This site on the DUF3024 domain-containing protein from Desulfuromonadia poses a mixed chemical problem. Greasy and aromatic side chains lie among charged groups and exposed loop backbone, so a binder must cover nonpolar surface without stranding polar atoms away from water. Every structure and outcome here comes from computation, and none from a binding measurement.

Target sequence: MALPELVKRSVETKLQRYCEQKVPSDVPLRILYTLRGNSVTIIESRPHYCENDRWVEVPVAQFRFSPEQRLWSLYWADRNLRWHPYEGLDPDPKIETLLQEIDRDPTCIFWG

Starting nanobody: DVQLVESGGGSVQAGGSLRLSCAASGKSILLFTMGWFRQAPGKEREGVAAGNFFYGKTYYADSVKGRFTVSLDNAENTVYLQMNSLKPEDTALYYCAANVEGRFRVEDEDAVDYWGQGTQVTVSS

Predicted starting complex, target first:
Amino acid sequence: MALPELVKRSVETKLQRYCEQKVPSDVPLRILYTLRGNSVTIIESRPHYCENDRWVEVPVAQFRFSPEQRLWSLYWADRNLRWHPYEGLDPDPKIETLLQEIDRDPTCIFWG
Amino acid sequence: DVQLVESGGGSVQAGGSLRLSCAASGKSILLFTMGWFRQAPGKEREGVAAGNFFYGKTYYADSVKGRFTVSLDNAENTVYLQMNSLKPEDTALYYCAANVEGRFRVEDEDAVDYWGQGTQVTVSS
Repeated sequence: MALPELVKRSVETKLQRYCEQKVPSDVPLRILYTLRGNSVTIIESRPHYCENDRWVEVPVAQFRFSPEQRLWSLYWADRNLRWHPYEGLDPDPKIETLLQEIDRDPTCIFWG
Repeated sequence: DVQLVESGGGSVQAGGSLRLSCAASGKSILLFTMGWFRQAPGKEREGVAAGNFFYGKTYYADSVKGRFTVSLDNAENTVYLQMNSLKPEDTALYYCAANVEGRFRVEDEDAVDYWGQGTQVTVSS
């Protein structure tokens, strides 16, 4: 089920701000997001290390919204791109809480 | 495409210090994850330290935390491992390791894209 429209608009504004602030403009590295159904995926896009004009996208984090509970849950990707619940943060009604947690990254699982 | 050359290994008395260097050629390592593994005789190779320096993230095995420091000199395209308060159990062949996608966990050598040849560290009591 897709996010409610008011929630979607709020989430997109917050995600856009986070992605724009994360990386200096003078570095060829971009932070992006996708929104599919109730799931947001944070993605790092970087130039391929040897192929010109090729970009590599790597999933960093995923936020999953439960419409029933009205809570966001944080997930991390293992090296095989399988998603696992992040145990360092309980589900939270505010997506900002999840953004703050991935930015702080106390276990270095997201940016490390 | 990427070559890693370690240097700085040698013999030292317990309590001493050494600094290992890993000079990279071929590509800038600024956006790579760079790290150090070691293998003592008869043991499995283990992760020691790693850095995703662009994001300011560094990791250390519990056995070396507080004694070893990994750092990057971007201008020289070189990663260092400063080893202080060395112990006989630190004796091992030390390898520089790189992951070109900026994603490698210290404990997961399957993520390593490029290895150096290794440099020997011997710590006598």

Numbering runs sequentially along each chain rather than by an antibody scheme. All swaps are in the binder, whose binding loops are CDR1, CDR2 and CDR3. Each round builds on and is compared with the current lead, initially the starting design.

## Round 1

N52S in CDR2 with D108Y in CDR3 is predicted to be harmful. Binder N52 hydrogen-bonds to the backbone of target W111 and rests against G112, while binder D108 only grazes target R79. Serine may be too short for that bond, but the variant has no reliable placement to inspect.

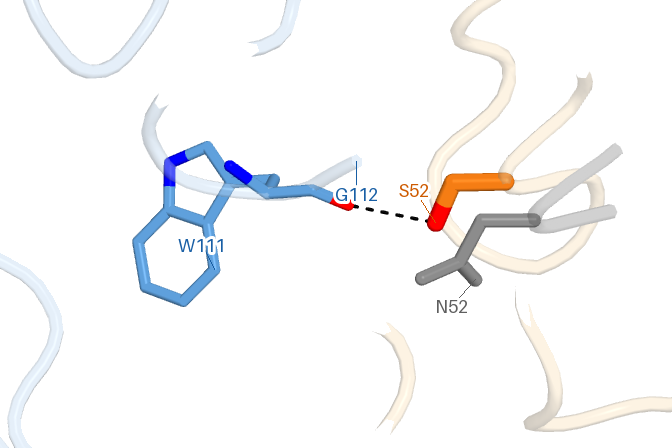
N52S beside target W111 and G112, with the old side chain gray, the new one orange and target residues blue. These views use one predicted model apiece and draw its polar contacts as dashes; a bond that most other predictions lack is treated as absent in the text.

## Round 2

L31F in CDR1 and F104Y in CDR3 are together predicted to be helpful. Binder F31 keeps leucine's contact with target L29 and its backbone hydrogen bond to R46, and also reaches target P28. A broader ring plausibly covers this nonpolar loop better. Binder position 104 only brushes target G112 either way. Elsewhere, binder K57 gains contact with target W111, binder R103 bonds to the target P59 backbone, and binder Y114 stops packing against target Y49. Both swaps enter the current lead.

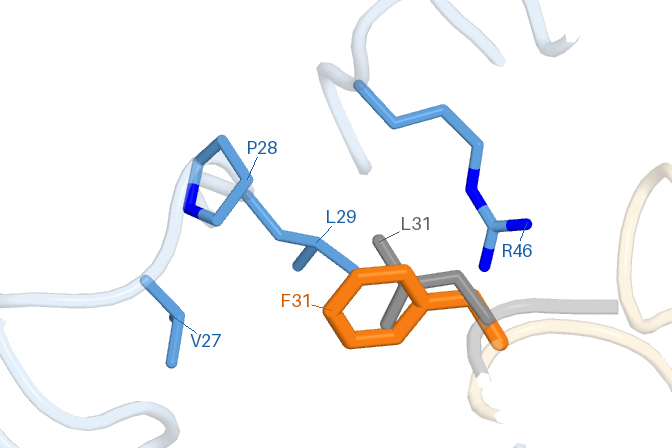
L31F with target V27, P28, L29 and R46.

## Round 3

The CDR2 pair Y55R and K57L is predicted to be very harmful. Binder Y55 lies against target K22, E44 and W111 and hydrogen-bonds to E44. Binder K57 bonds to the target R104 backbone and lies along D105, C108, W111 and G112. No dependable pose remains, perhaps because arginine cannot reproduce the ring's fit and leucine cannot donate lysine's hydrogen bond.

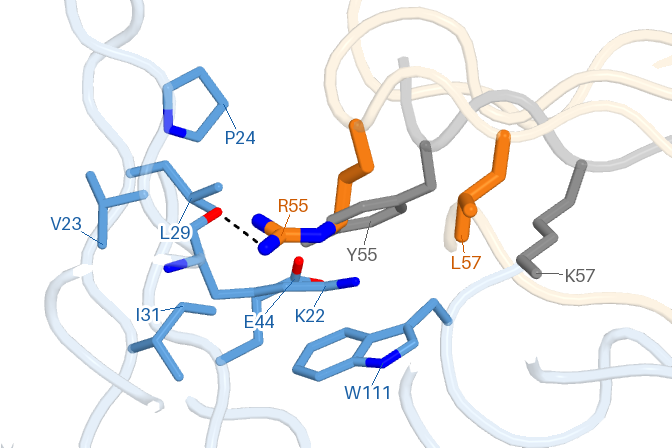
Y55R and K57L near target K22, E44 and W111.

## Round 4

Combining E101W and G102L in CDR3 is predicted to be harmful. Both original residues are marginal to the interface. Binder W101 now packs against target R46, V56 and V58, while L102 makes only glancing contacts. Binder K57 gains a salt bridge to target D105 but loses R104 and C108, and binder N52 leaves target G112. The added bulk may be displacing CDR2.

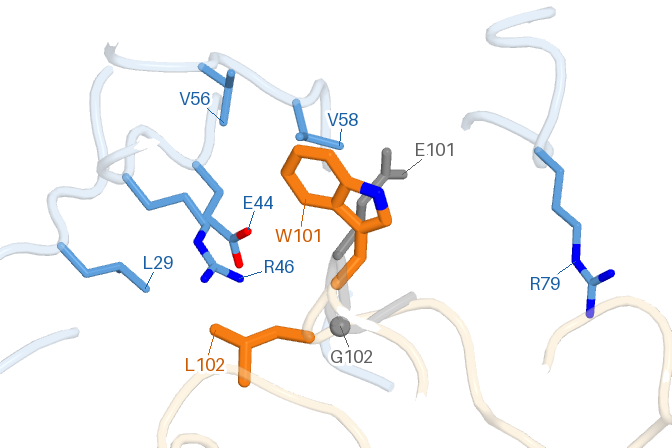
E101W and G102L among target E44, R46, V56 and V58.

## Round 5

R103Y with R105W, both in CDR3, is predicted to be severely harmful. Binder R103 lies on target V58 and bonds to the P59 backbone, whereas binder R105 hardly meets target T107. The variant's placement is uncertain. Rigid rings may suit this surface less well than long, flexible, charged chains.

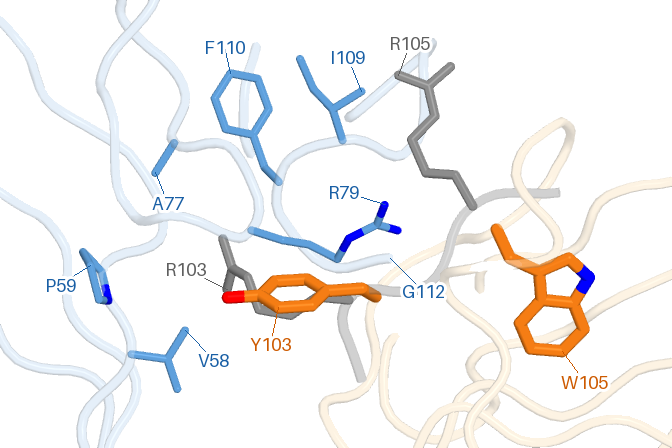
R103Y and R105W near target V58, P59 and R79.

## Round 6

For N99D and R103I in CDR3, the predicted effect is very harmful, with no trustworthy pose. Isoleucine cannot supply binder R103's side-chain hydrogen bonding near target P59. Binder N99 has no persistent target contact, but a new charge there could disturb the loop itself.

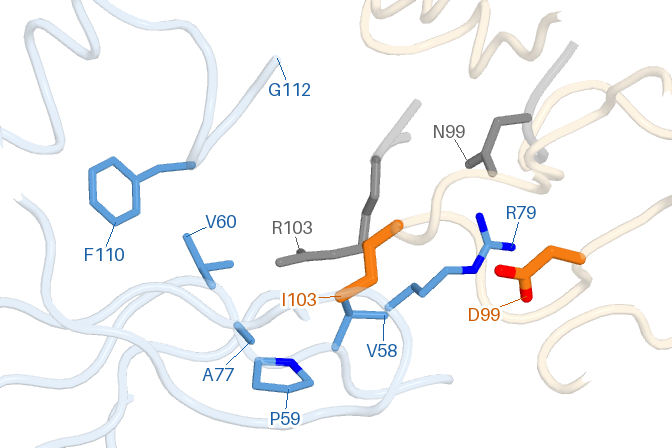
R103I and N99D near target V58, P59 and F110.

## Round 7

N52S in CDR2, now paired with R105K in CDR3, is predicted to be strongly harmful. Again there is no convincing pose. R105K keeps the charge of a residue that only skims target T107, so suspicion falls on binder N52's bond to the target W111 backbone, although N52S is never tested alone.

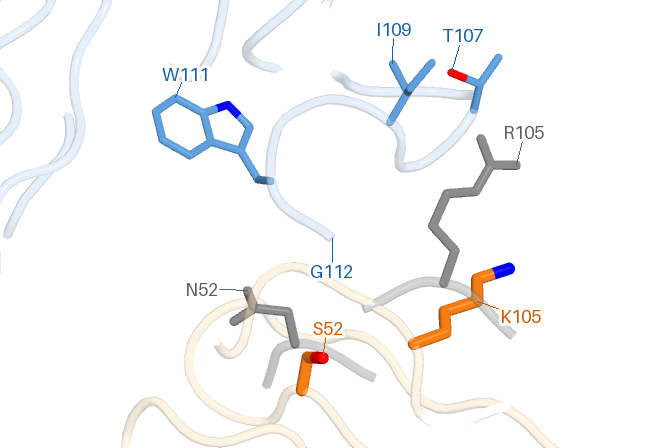
N52S and R105K with target T107, W111 and G112.

## Round 8

Y55D and Y59F in CDR2 are predicted to be very harmful, leaving the binder without a reliable placement. Aspartate removes the ring beside target W111 and could put negative charge near target E44. Y59F only removes a hydroxyl from a ring touching target C108, so it seems the less likely cause.

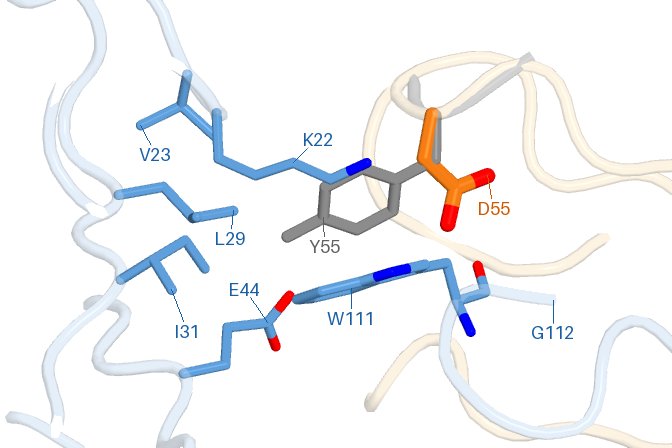
Y55D, laid onto the earlier design's pose, near target K22, E44 and W111.

## Round 9

The CDR3 swaps V100I and R105M are predicted to be harmful. Binder I100 keeps valine's contact with target Y49 and adds a backbone hydrogen bond to R46. However, binder M105 loses arginine's faint contact with target T107, and binder R103 comes off target V58. These small shifts do not clearly explain the result.

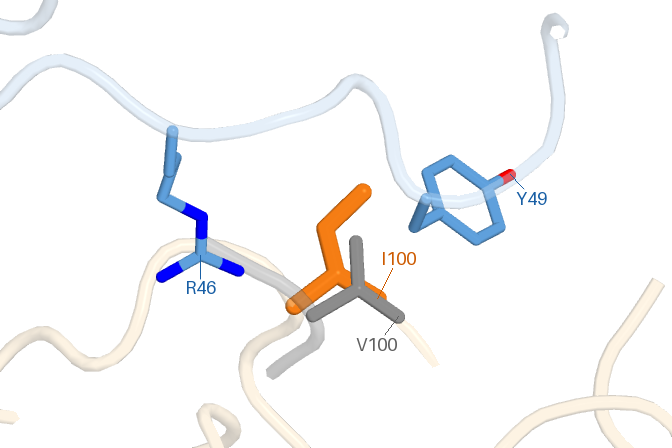
V100I beside target R46 and Y49.

## Round 10

E101N with Y114F in CDR3 is predicted to be very helpful. Binder E101 only grazes target E44 and R46, whereas N101 settles against target V58. Removing a negative charge near E44 may ease repulsion. Binder F114 trades tyrosine's hydrogen bond to target Y49 for packing against it, and binder framework residues D1 and V2 also engage Y49. Credit cannot be divided, and both swaps join the current lead.

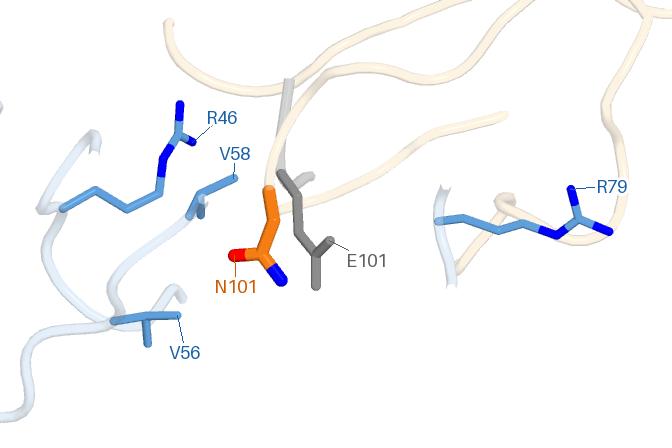
E101N with target R46, V56, V58 and R79.

## Round 11

F31V in CDR1 plus D110Q in CDR3 is predicted to be harmful. Binder F31 now spans target V27, P28 and L29, but valine packs only against L29. Binder D110 forms a salt bridge with target R79, which neutral glutamine scarcely contacts. Binder D1 and V2 also leave target Y49. Lost coverage and lost charge pairing could both contribute.

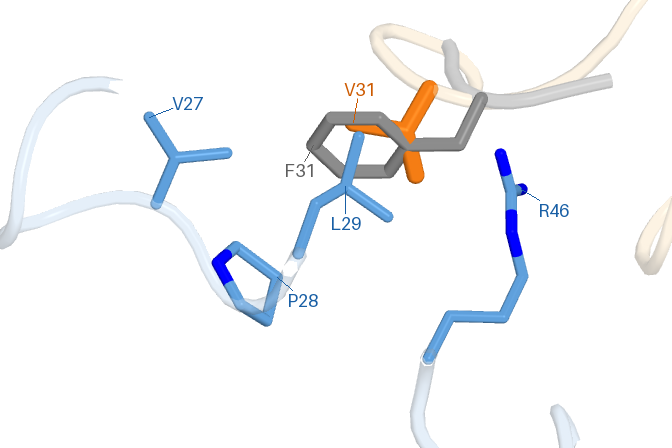
F31V with target V27, P28, L29 and R46.

## Round 12

Together, F32W in CDR1 and E107Y in CDR3 are predicted to be helpful. Binder W32 meets target Y49 as phenylalanine does, possibly benefiting from its larger ring. Binder position 107 makes no lasting contact before or after, so any effect there is probably indirect. Binder T33 gains a hydrogen bond to the target G112 backbone, while binder D1 and K27 lose contact with target Y49. This pair is carried into the current lead.

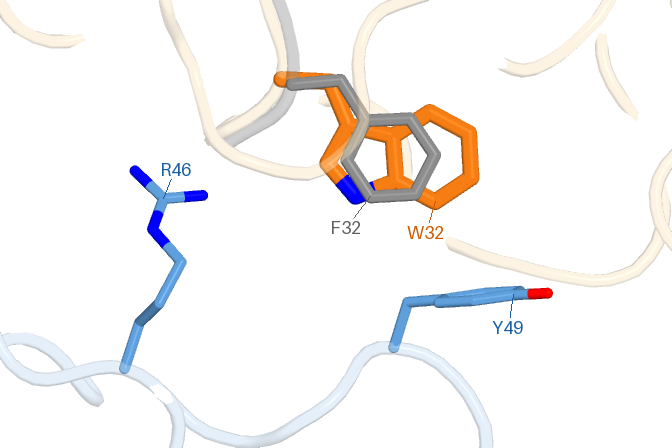
F32W beside target R46 and Y49.

## Round 13

T33S in CDR1 with K57S in CDR2 is predicted to be harmful. Binder S33 preserves the bond to target G112. Binder S57 still bonds to target D105 and touches W111, but gives up R104, C108 and G112. Lysine's reach along this loop probably matters.

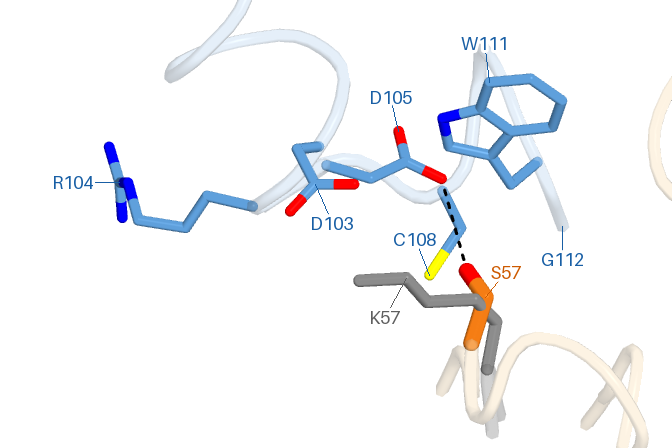
K57S among target R104, D105, C108, W111 and G112.

## Round 14

Pairing T33I in CDR1 with Y55H in CDR2 is predicted to be very harmful. Isoleucine lacks threonine's hydroxyl and loses the bond to target G112. Histidine retains the bond to target E44 and contact with W111, but no longer covers K22 or V23. Binder N101 also leaves target V58. Keeping the E44 bond is not enough to rescue this pair.

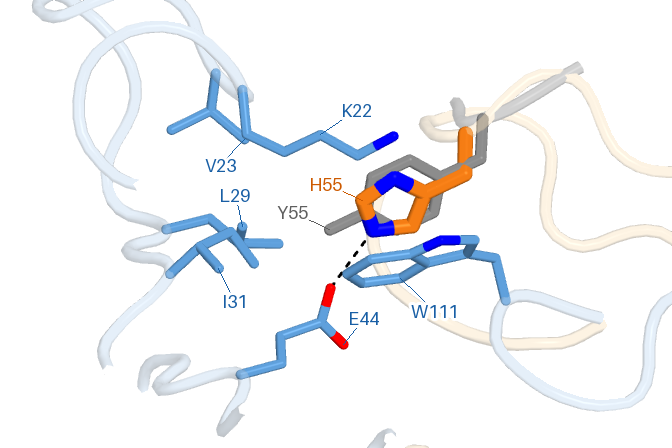
Y55H with target K22, V23, E44 and W111.

## Round 15

A strongly harmful effect is predicted for Y55K in CDR2 with D110R in CDR3, and no credible pose emerges. Lysine could pair with target E44 but lacks tyrosine's flat packing face. D110R turns a salt bridge with target R79 into likely repulsion. Either change could be responsible.

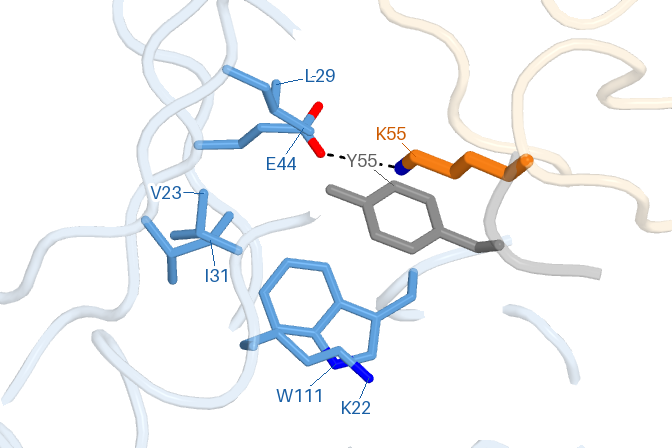
Y55K near target K22, V23, E44 and W111.

## Round 16

F54W in CDR2 and R105E in CDR3 are predicted to be severely harmful. Binder W54 keeps phenylalanine's contacts with target V27 and L29 but shifts from V23 to P24. Binder E105 touches target R79, where arginine has no stable contact. Meanwhile binder Y55 loses target V23 and binder T33 loses its bond to target G112. The larger ring may crowd this patch, although the charge reversal could also matter.

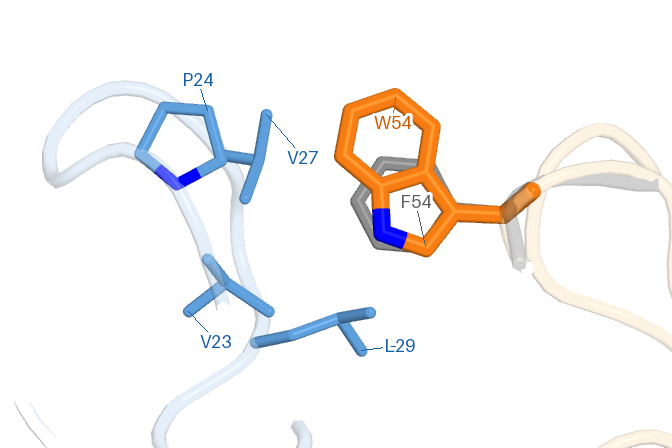
F54W with target V23, P24, V27 and L29.

## Round 17

Y55H in CDR2, this time with V100A in CDR3, is predicted to be very harmful. Histidine again keeps target E44 and W111 while losing K22 and V23. Binder A100 still touches target Y49 but lacks the backbone bond to R46 that V100 makes in the current lead. Binder N101 moves from target V58 to Y49, and binder T33's bond disappears. The repeated pattern suggests that position 55 needs tyrosine's reach.

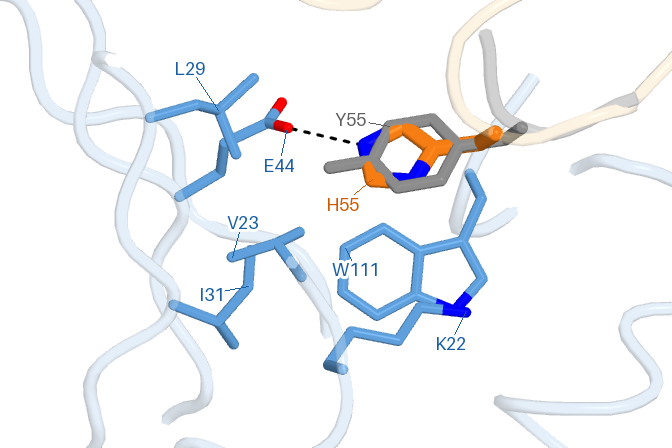
Y55H among target K22, V23, E44 and W111.

## Round 18

In CDR1, F31L with T33S is predicted to be harmful. Leucine keeps target P28, L29 and the backbone bond to R46, but misses V27, consistent with an advantage for phenylalanine. Binder S33 loses target G112 here despite holding it in round 13, so serine may make that bond less dependably than threonine.

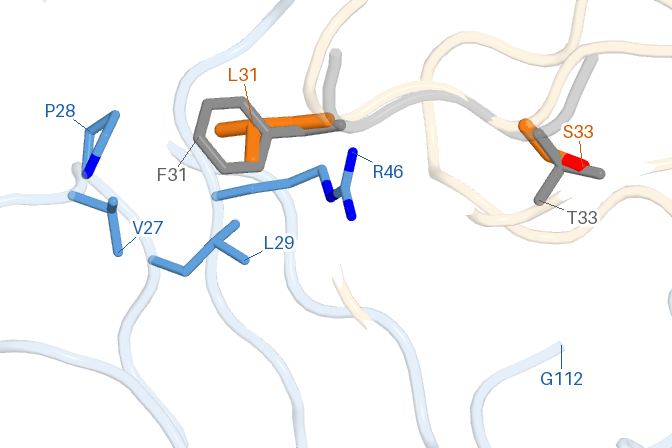
F31L and T33S with target V27, P28, L29, R46 and G112.

## Round 19

Restoring two starting CDR3 residues through Y104F and F114Y is predicted to be harmful. Binder position 104 still only skims target G112, and binder Y114 both touches and hydrogen-bonds to target Y49. Binder R105 gains a bond to the target I109 backbone, but binder K27 loses target C50 and binder T33 loses its G112 bond. The swapped residues' own contacts do not explain the decline.

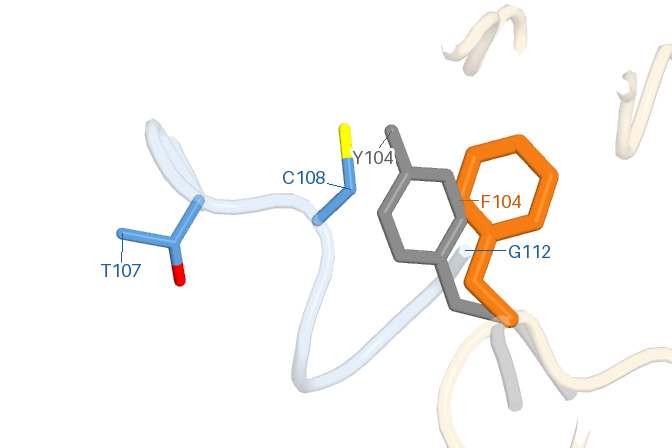
Y104F near target T107, C108 and G112.

## What this target wants

The best design is that of round 12, carrying L31F, F32W, E101N, F104Y, E107Y and Y114F. It is predicted to be far better than the start, with a confidently modelled interface.

Final nanobody: DVQLVESGGGSVQAGGSLRLSCAASGKSILFWTMGWFRQAPGKEREGVAAGNFFYGKTYYADSVKGRFTVSLDNAENTVYLQMNSLKPEDTALYYCAANVNGRYRVYDEDAVDFWGQGTQVTVSS

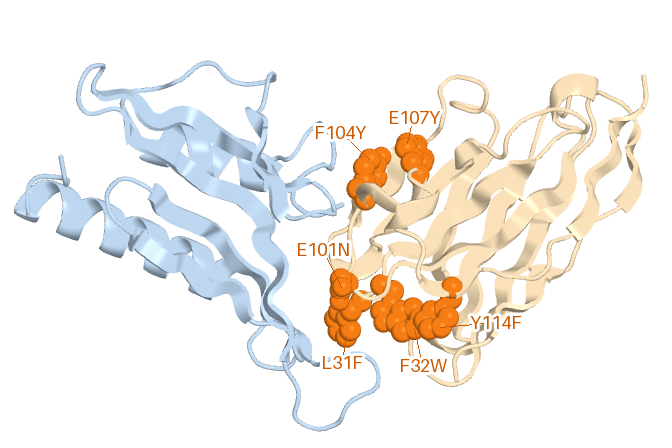
The final complex, with the target pale blue, the binder pale orange and side chains that differ from the start as orange spheres.

Every swap comes with a partner, so preferences at single positions are inferences. The predictions favor aromatic coverage of the target's nonpolar loop: binder F31 on target V27, P28 and L29, and binder F54 on target V23, V27 and L29. Binder Y55 combines packing with a hydrogen bond to target E44, and every variant replacing it fares much worse. Target Y49 suits a hydrophobic surround of binder V2, W32, V100 and F114.

The polar positions appear to need the right reach and charge. Binder T33, N52 and K57 hydrogen-bond to backbone in the target stretch from R104 to G112. Neutral binder N101 and long, basic R103 lie on target V58, with R103 also forming a salt bridge to target E44. Acidic binder D108 and D110 pair with target R79.

The predictions argue against shrinking binder positions 31, 33, 52, 57 or 100, enlarging F54, replacing Y55 or R103, adding bulk at 101 and 102 together, or removing the acids that face target R79.